Biochemist: A tryptophan in a loop stands out at this site on SdhE, an FAD assembly factor from Burkholderiales. The binder is a nanobody, with residues numbered sequentially along each chain.

The target is: MQTAAELAQPISERALSKLKWRCRRGLLENDLFIARFFERHESRMTNGQAGAMETLMDLSDNDLLDLLLRRKEPEPAWAGAEVVELLQLMRTDGAQRPATSVSSSPS

The starting nanobody is: AVQLQASGGGFVQPGGSLRLSCAASGFTSRHARMGWFRQAPGKEREFVSAIFWKSGRAYYADSVKGRFTISRDNSKNTVYLQMNSLRAEDTATYYCARHEHRSGGLGFSESHFDVWGQGTQVTVSS

Here is the predicted structure of the unmutated complex.
Amino acid sequence: MQTAAELAQPISERALSKLKWRCRRGLLENDLFIARFFERHESRMTNGQAGAMETLMDLSDNDLLDLLLRRKEPEPAWAGAEVVELLQLMRTDGAQRPATSVSSSPS
Amino acid sequence: AVQLQASGGGFVQPGGSLRLSCAASGFTSRHARMGWFRQAPGKEREFVSAIFWKSGRAYYADSVKGRFTISRDNSKNTVYLQMNSLRAEDTATYYCARHEHRSGGLGFSESHFDVWGQGTQVTVSS
């Protein structure tokens, strides 16, 4: 198990490449969330975030999609703080978000 | 159809060790979760340990953490529970179970597992 300091360090290039390969899914909507996350965050990704992503990748496509779409919430039995935080990033940055606050707002 | 066969139970003295096995026949999805539960007479079945098949990531009830280790062998479609430092309180029938997304729950409660093996008895006694 990695120490707190090791978890905060940036992921190595080799580990990132392996992670991206392991994160390939068969459900397009999941793949879009995952691709957008890497596009936005991979340059600053930590070892802790990589571990959290691998935890989410243990889930089936349907369970993962339900989490990404906020239809279900992660359970404490397997989802620690970094998993919850990573999921939040994926939900807000990697999703086609609901329309921003009401359409009557000035654009 | 998936069938689970649990084995390896027996009599052991306090402080001893036992290794349980759960062989799965039939296909087990790489996203399956495998688990061990136990039930002592007059008590509800309780969660002991779980493992995600794909990664091998493991989880434990507080009462067994540090003493029990769950693992899996992909080539044998088998999950193991290594039980060390056994106590009288560990005496129970141990059941292995699989979850493959047939319920709406994502946790490790009994209702979240859809296939169950027959039990194997573990008795810890001096």

Structural biologist: That is target Trp78, which meets the binder's CDR2 and CDR3 loops. Every structure here is computed, and every verdict on binding comes from a prediction, not a measurement.

Biochemist: Taking each binder mutant against the working design, the best so far, what does Phe52Lys in CDR2 do?

Structural biologist: The modelled interaction gets much weaker. Phe52 rests against target Asp58 and Trp78, whereas the mutant has no reliable placement. A flexible, charged lysine probably cannot replace that flat ring.

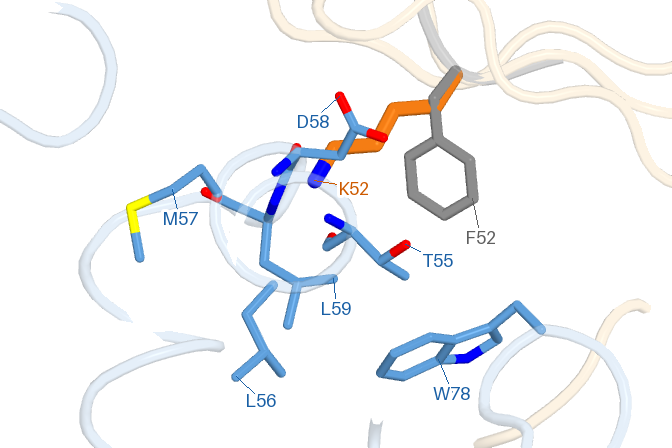
Phe52Lys is laid onto the earlier pose near target Asp58 and Trp78, with the old side chain gray, the new one orange and target residues blue. Only one of the repeated predictions is pictured each time, with dashes for its possible hydrogen bonds; some don't hold up in repeat predictions, and the text doesn't count them.

Biochemist: And Arg30Trp in CDR1?

Structural biologist: It is predicted to be harmless, with no real gain. Neither side chain keeps a steady hold on the target, and Arg30 stays.

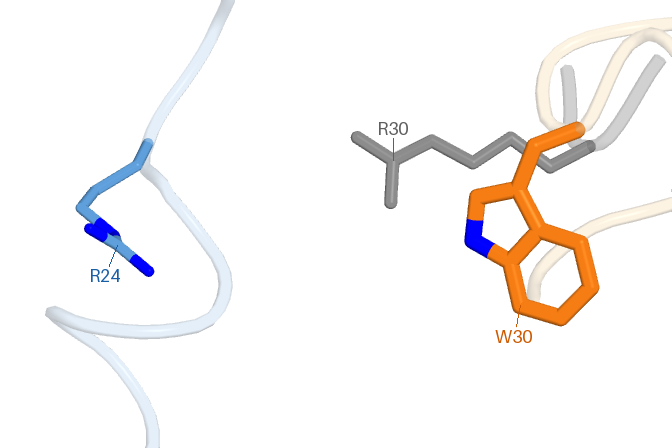
Arg30Trp is shown with target Arg24.

Biochemist: What about its neighbour, His31Tyr?

Structural biologist: The modelled interaction gets stronger, so Tyr31 joins the working design. Histidine hydrogen-bonds to the backbone of target Asp58 and Leu59 and lies against Leu59 and Ser60. Tyrosine trades those bonds for one to target Arg25 and extends the packing to Arg25 and Asp58. Its larger ring seems to cover this patch better.

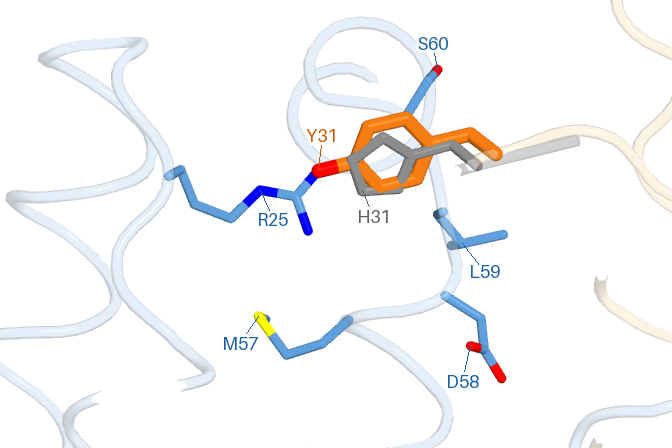
His31Tyr is shown with target Arg25, Asp58, Leu59 and Ser60.

Biochemist: How does Tyr31Phe/Tyr59Phe/Arg102Glu/Gly107Gln fare?

Structural biologist: It is predicted to be very harmful, and no dependable complex emerges. Phe31 lacks the hydroxyl for bonding to target Arg25, and Glu102 reverses a CDR3 charge that pairs with target Asp66. Either might matter, but the four mutations cannot be separated.

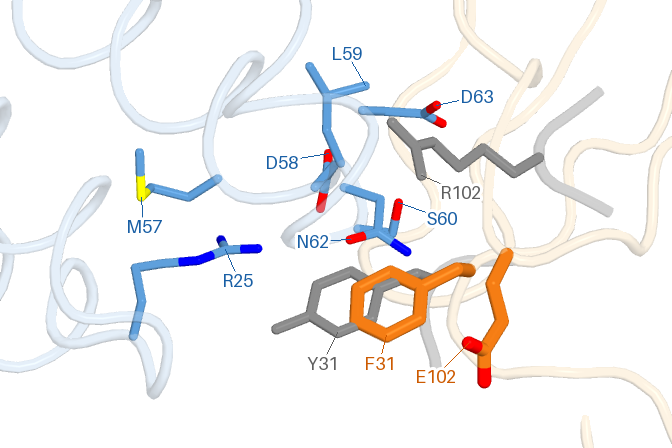
Tyr31Phe and Arg102Glu appear with target Arg25, Asp58, Ser60 and Asn62.

Biochemist: What happens with Tyr31Val?

Structural biologist: The modelled interaction becomes far weaker. Valine keeps none of tyrosine's steady contacts, and binder Arg57 stops packing against target Thr55. The short, branched side chain probably cannot reach the surface.

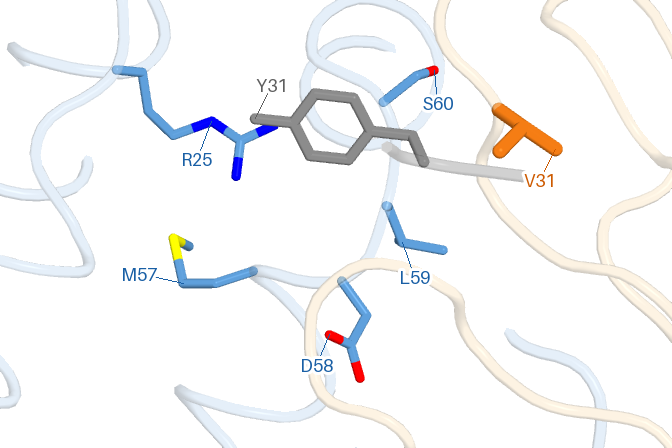
Tyr31Val is shown with target Arg25 and Met57 through Ser60.

Biochemist: And Tyr31Gln?

Structural biologist: That is predicted to be harmful. Glutamine still meets target Ser60 and hydrogen-bonds to Asp61, but gives up the wider packing, while binder Phe52 loses target Trp78. New hydrogen bonds apparently do not make up for the ring, so Tyr31 stays.

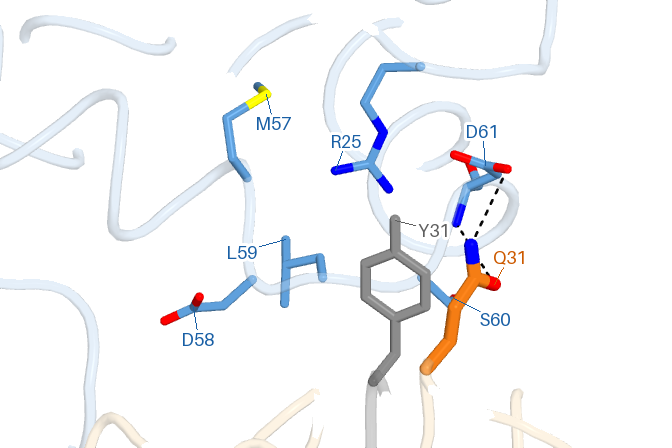
Tyr31Gln is shown with target Arg25, Ser60 and Asp61.

Biochemist: What of Arg57Thr/Arg102Tyr/Phe108Arg/His112Tyr?

Structural biologist: The modelled interaction is much weaker, with no trustworthy arrangement of the chains. The mutations remove Arg57, which forms a salt bridge with target Asp58, and the Phe108 ring, which leans on target Ala77 and Trp78. Both are plausible costs, though neither is isolated.

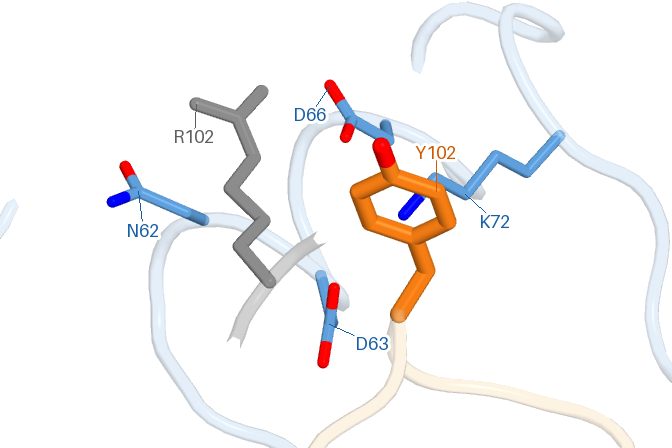
Arg102Tyr is laid onto the earlier pose beside target Asn62, Asp63, Asp66 and Lys72.

Biochemist: How about Lys54Arg/His101Gly/Leu106Ile/Ser111Glu?

Structural biologist: Together they are predicted to be helpful, and all four enter the working design. Ile106 keeps leucine's packing against target Asp63, Leu67, Lys72 and Trp78, adds Leu59 and Pro74, and makes a backbone hydrogen bond with Glu75 instead of Trp78. The Gly101 backbone bonds to target Ser60, where His101 has no steady contact in the preceding design.

Lys54 sits near the like charge of target Arg25 and bonds to the Met57 backbone; Arg54 does neither. Position 111 stays out of steady contact, and binder Tyr31 loses target Arg25. A snugger CDR3 may explain the gain, but no single mutation can claim it.

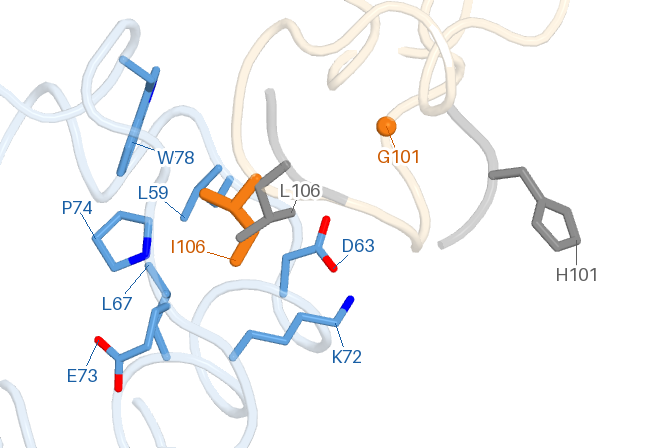
Leu106Ile and His101Gly appear with target Leu59, Leu67, Pro74 and Trp78.

Biochemist: What does Tyr31Asp/Tyr59His/Ser103Tyr/Ile106Met do?

Structural biologist: It greatly weakens the modelled interaction, leaving the binder's position uncertain. It changes three packing residues at once, including Tyr59 against target Trp78. Asp31 might also be repelled by target Asp58, but individual effects are unresolved.

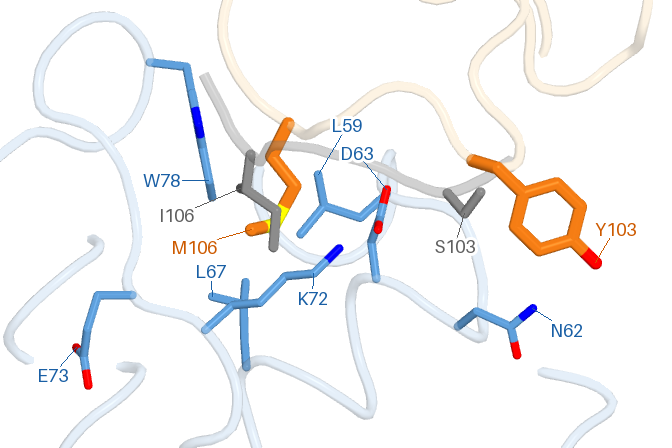
Ile106Met and Ser103Tyr appear with target Asn62, Asp63, Leu67 and Trp78.

Biochemist: And Ser29Gly in CDR1?

Structural biologist: The modelled interaction is essentially unchanged. Neither residue steadily engages the target, and the working design keeps serine.

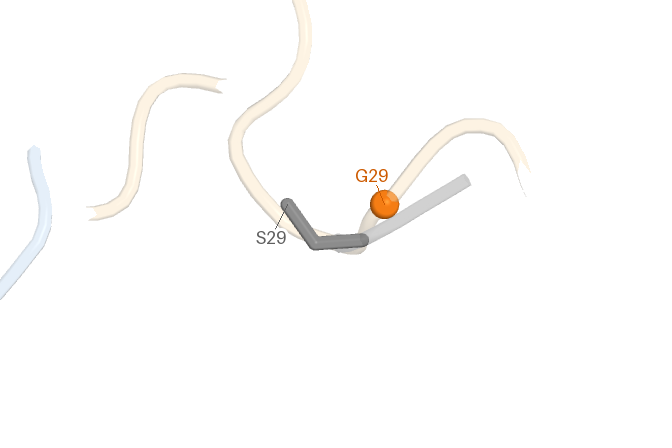
Ser29Gly is shown with no target residue close enough to draw.

Biochemist: What about Tyr31Trp/Arg57Asn/Tyr59Asp/Arg102Tyr?

Structural biologist: This set is predicted to be very harmful and yields no convincing complex. Replacing Arg57 removes its salt bridge to target Asp58, while Asp59 puts a negative charge where a ring meets target Trp78. That may suit this acidic site poorly, and Trp31 cannot be judged separately.

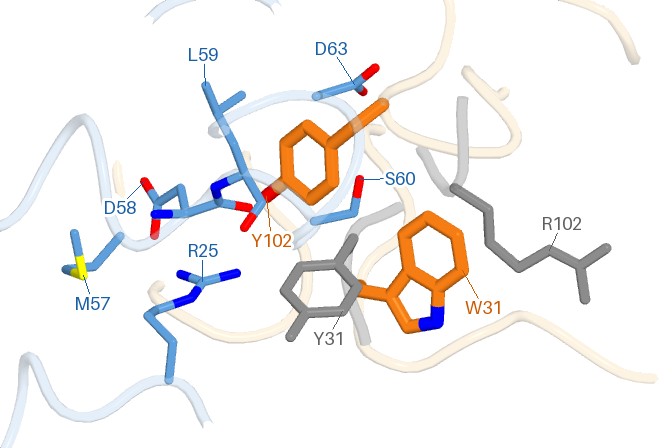
Tyr31Trp and Arg102Tyr are laid onto the earlier pose near target Arg25, Asp58, Ser60 and Asp63.

Biochemist: And Arg57Asn/Tyr59Met/Gly101Tyr/Arg102Ser?

Structural biologist: The modelled interaction gets far weaker. Asn57 only grazes target Thr55 and Asp58, Met59 hardly reaches Trp78, and positions 101 and 102 lose their backbone bonds to target Ser60. Binder Arg33 and Arg54 gain salt bridges to target Asp63 and Asp58 respectively, apparently too little to compensate.

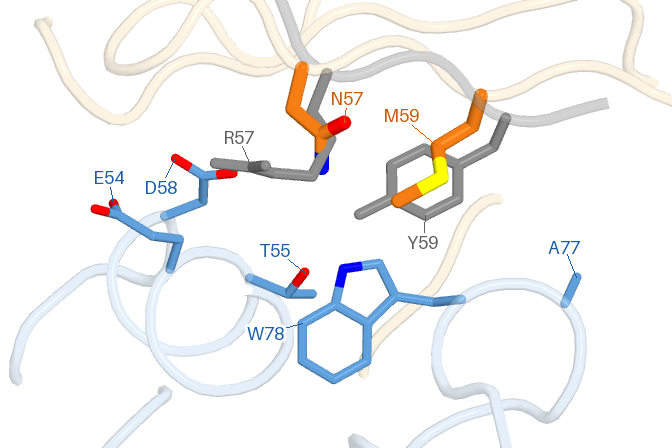
Arg57Asn and Tyr59Met appear with target Glu54, Thr55, Asp58 and Trp78.

Biochemist: What does Arg102Asn do alone?

Structural biologist: It is predicted to be harmless, though not a gain, so Arg102 stays. The bond to target Ser60 survives, as one made by the backbone can, although binder Ile106 loses touch with target Pro74.

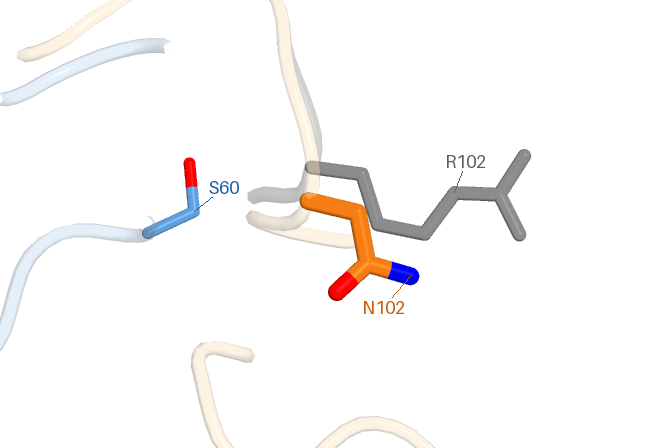
Arg102Asn is shown with target Ser60.

Biochemist: How does Gly107Phe in CDR3 fare?

Structural biologist: The modelled interaction weakens sharply. Glycine only brushes target Glu75 and Trp78. Phenylalanine settles against Glu75, but binder Gly104 loses its backbone bond to target Lys72, and Ile106 loses target Asp63 and Pro74. Despite a new bond from binder Gly105 to Asp63, the loop seems to need glycine's small size or flexibility.

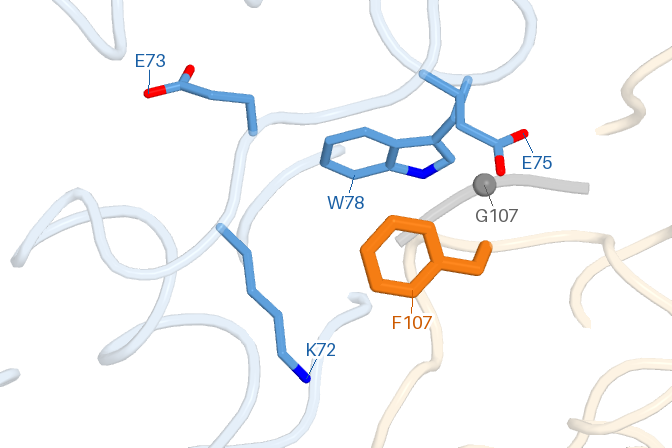
Gly107Phe is shown with target Lys72, Glu73, Glu75 and Trp78.

Biochemist: And Ile106Tyr?

Structural biologist: That mutation is predicted to be very harmful. Tyrosine hydrogen-bonds to the backbone of target Asp63 and still meets Lys72 and Trp78, but loses Leu59, Leu67 and Pro74. Binder Phe52 also parts from Trp78. The ring is probably too bulky to sit where isoleucine does.

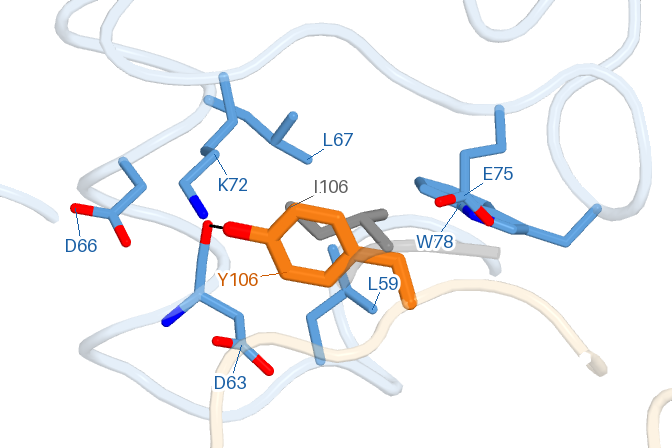
Ile106Tyr is shown with target Leu59, Asp63, Leu67, Lys72 and Trp78.

Biochemist: What about Arg102Gln?

Structural biologist: Predicted binding stays about level, and the mutation is not kept. Glutamine drops the backbone bond to target Ser60 and merely skims Asn62, while binder Tyr31 regains its bond to target Arg25. Arginine's charge seems dispensable here.

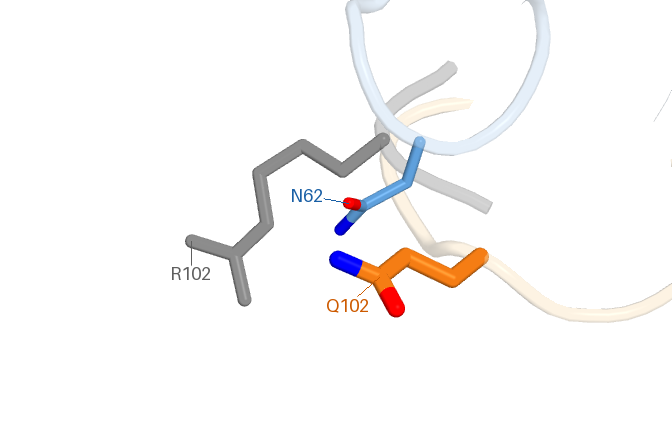
Arg102Gln is shown near target Asn62, with the old binder laid onto the new pose.

Biochemist: What happens with Tyr31Asn?

Structural biologist: The modelled interaction gets weaker. Asparagine bonds to the backbone of target Asp58 and Leu59 and lies against Leu59 and Ser60, just like the starting histidine. It lacks tyrosine's packing against Asp58, again suggesting that coverage matters more than those bonds.

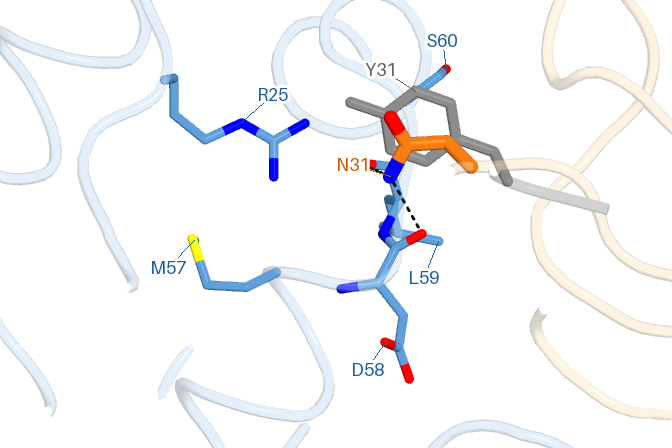
Tyr31Asn is shown with target Arg25, Asp58, Leu59 and Ser60.

Biochemist: And Ile106Asn?

Structural biologist: It is predicted to be harmless but no better, so Ile106 stays. Asparagine keeps packing only against target Trp78, yet hydrogen-bonds to it and to the backbone of Glu73 and Glu75. Polar bonds, perhaps with a new salt bridge from binder Arg33 to target Asp63, appear to offset the lost packing.

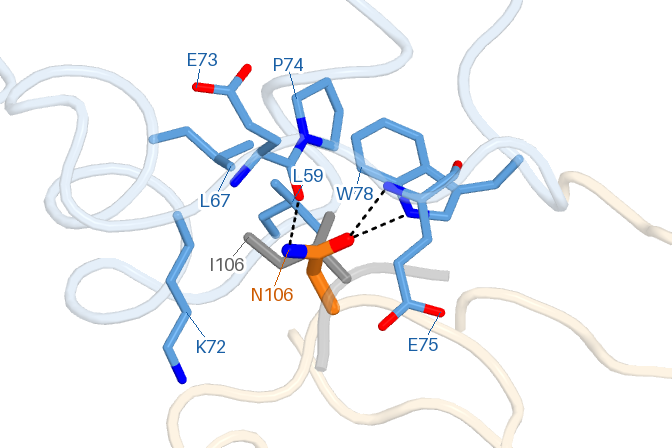
Ile106Asn is shown with target Glu73, Pro74, Glu75 and Trp78.

Biochemist: Which design comes out best overall?

Structural biologist: The one carrying His31Tyr/Lys54Arg/His101Gly/Leu106Ile/Ser111Glu. Its modelled interaction is much stronger than the starting nanobody's, with moderate confidence in the predicted interface.

Its sequence is: AVQLQASGGGFVQPGGSLRLSCAASGFTSRYARMGWFRQAPGKEREFVSAIFWRSGRAYYADSVKGRFTISRDNSKNTVYLQMNSLRAEDTATYYCARHEGRSGGIGFSEEHFDVWGQGTQVTVSS

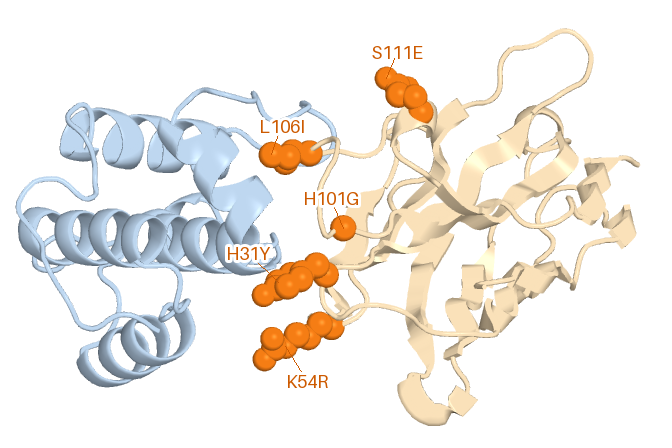
The whole final complex shows the target in pale blue and the binder in pale orange, with side chains that differ from the start as orange spheres.

Biochemist: So what does this target want from a binder?

Structural biologist: The predictions favor tyrosine at binder position 31, covering target Asp58 through Ser60, and phenylalanine at 52, spanning target Asp58 and Trp78. Binder Tyr59 and Phe108 add rings around Trp78, and Arg57 pairs with Asp58, though those three are changed only in combinations.

In CDR3, they favor a medium-sized residue at 106, either isoleucine for packing or asparagine for hydrogen bonds, and glycine at 107. That loop's backbone bonds to target Ser60, Lys72 and Glu75. Binder positions 29, 30 and 102 tolerate the single mutations tried.

The predictions argue against valine or an amide at 31, lysine at 52, and bulky rings at 106 or 107, where a new contact can come at the cost of neighbouring ones.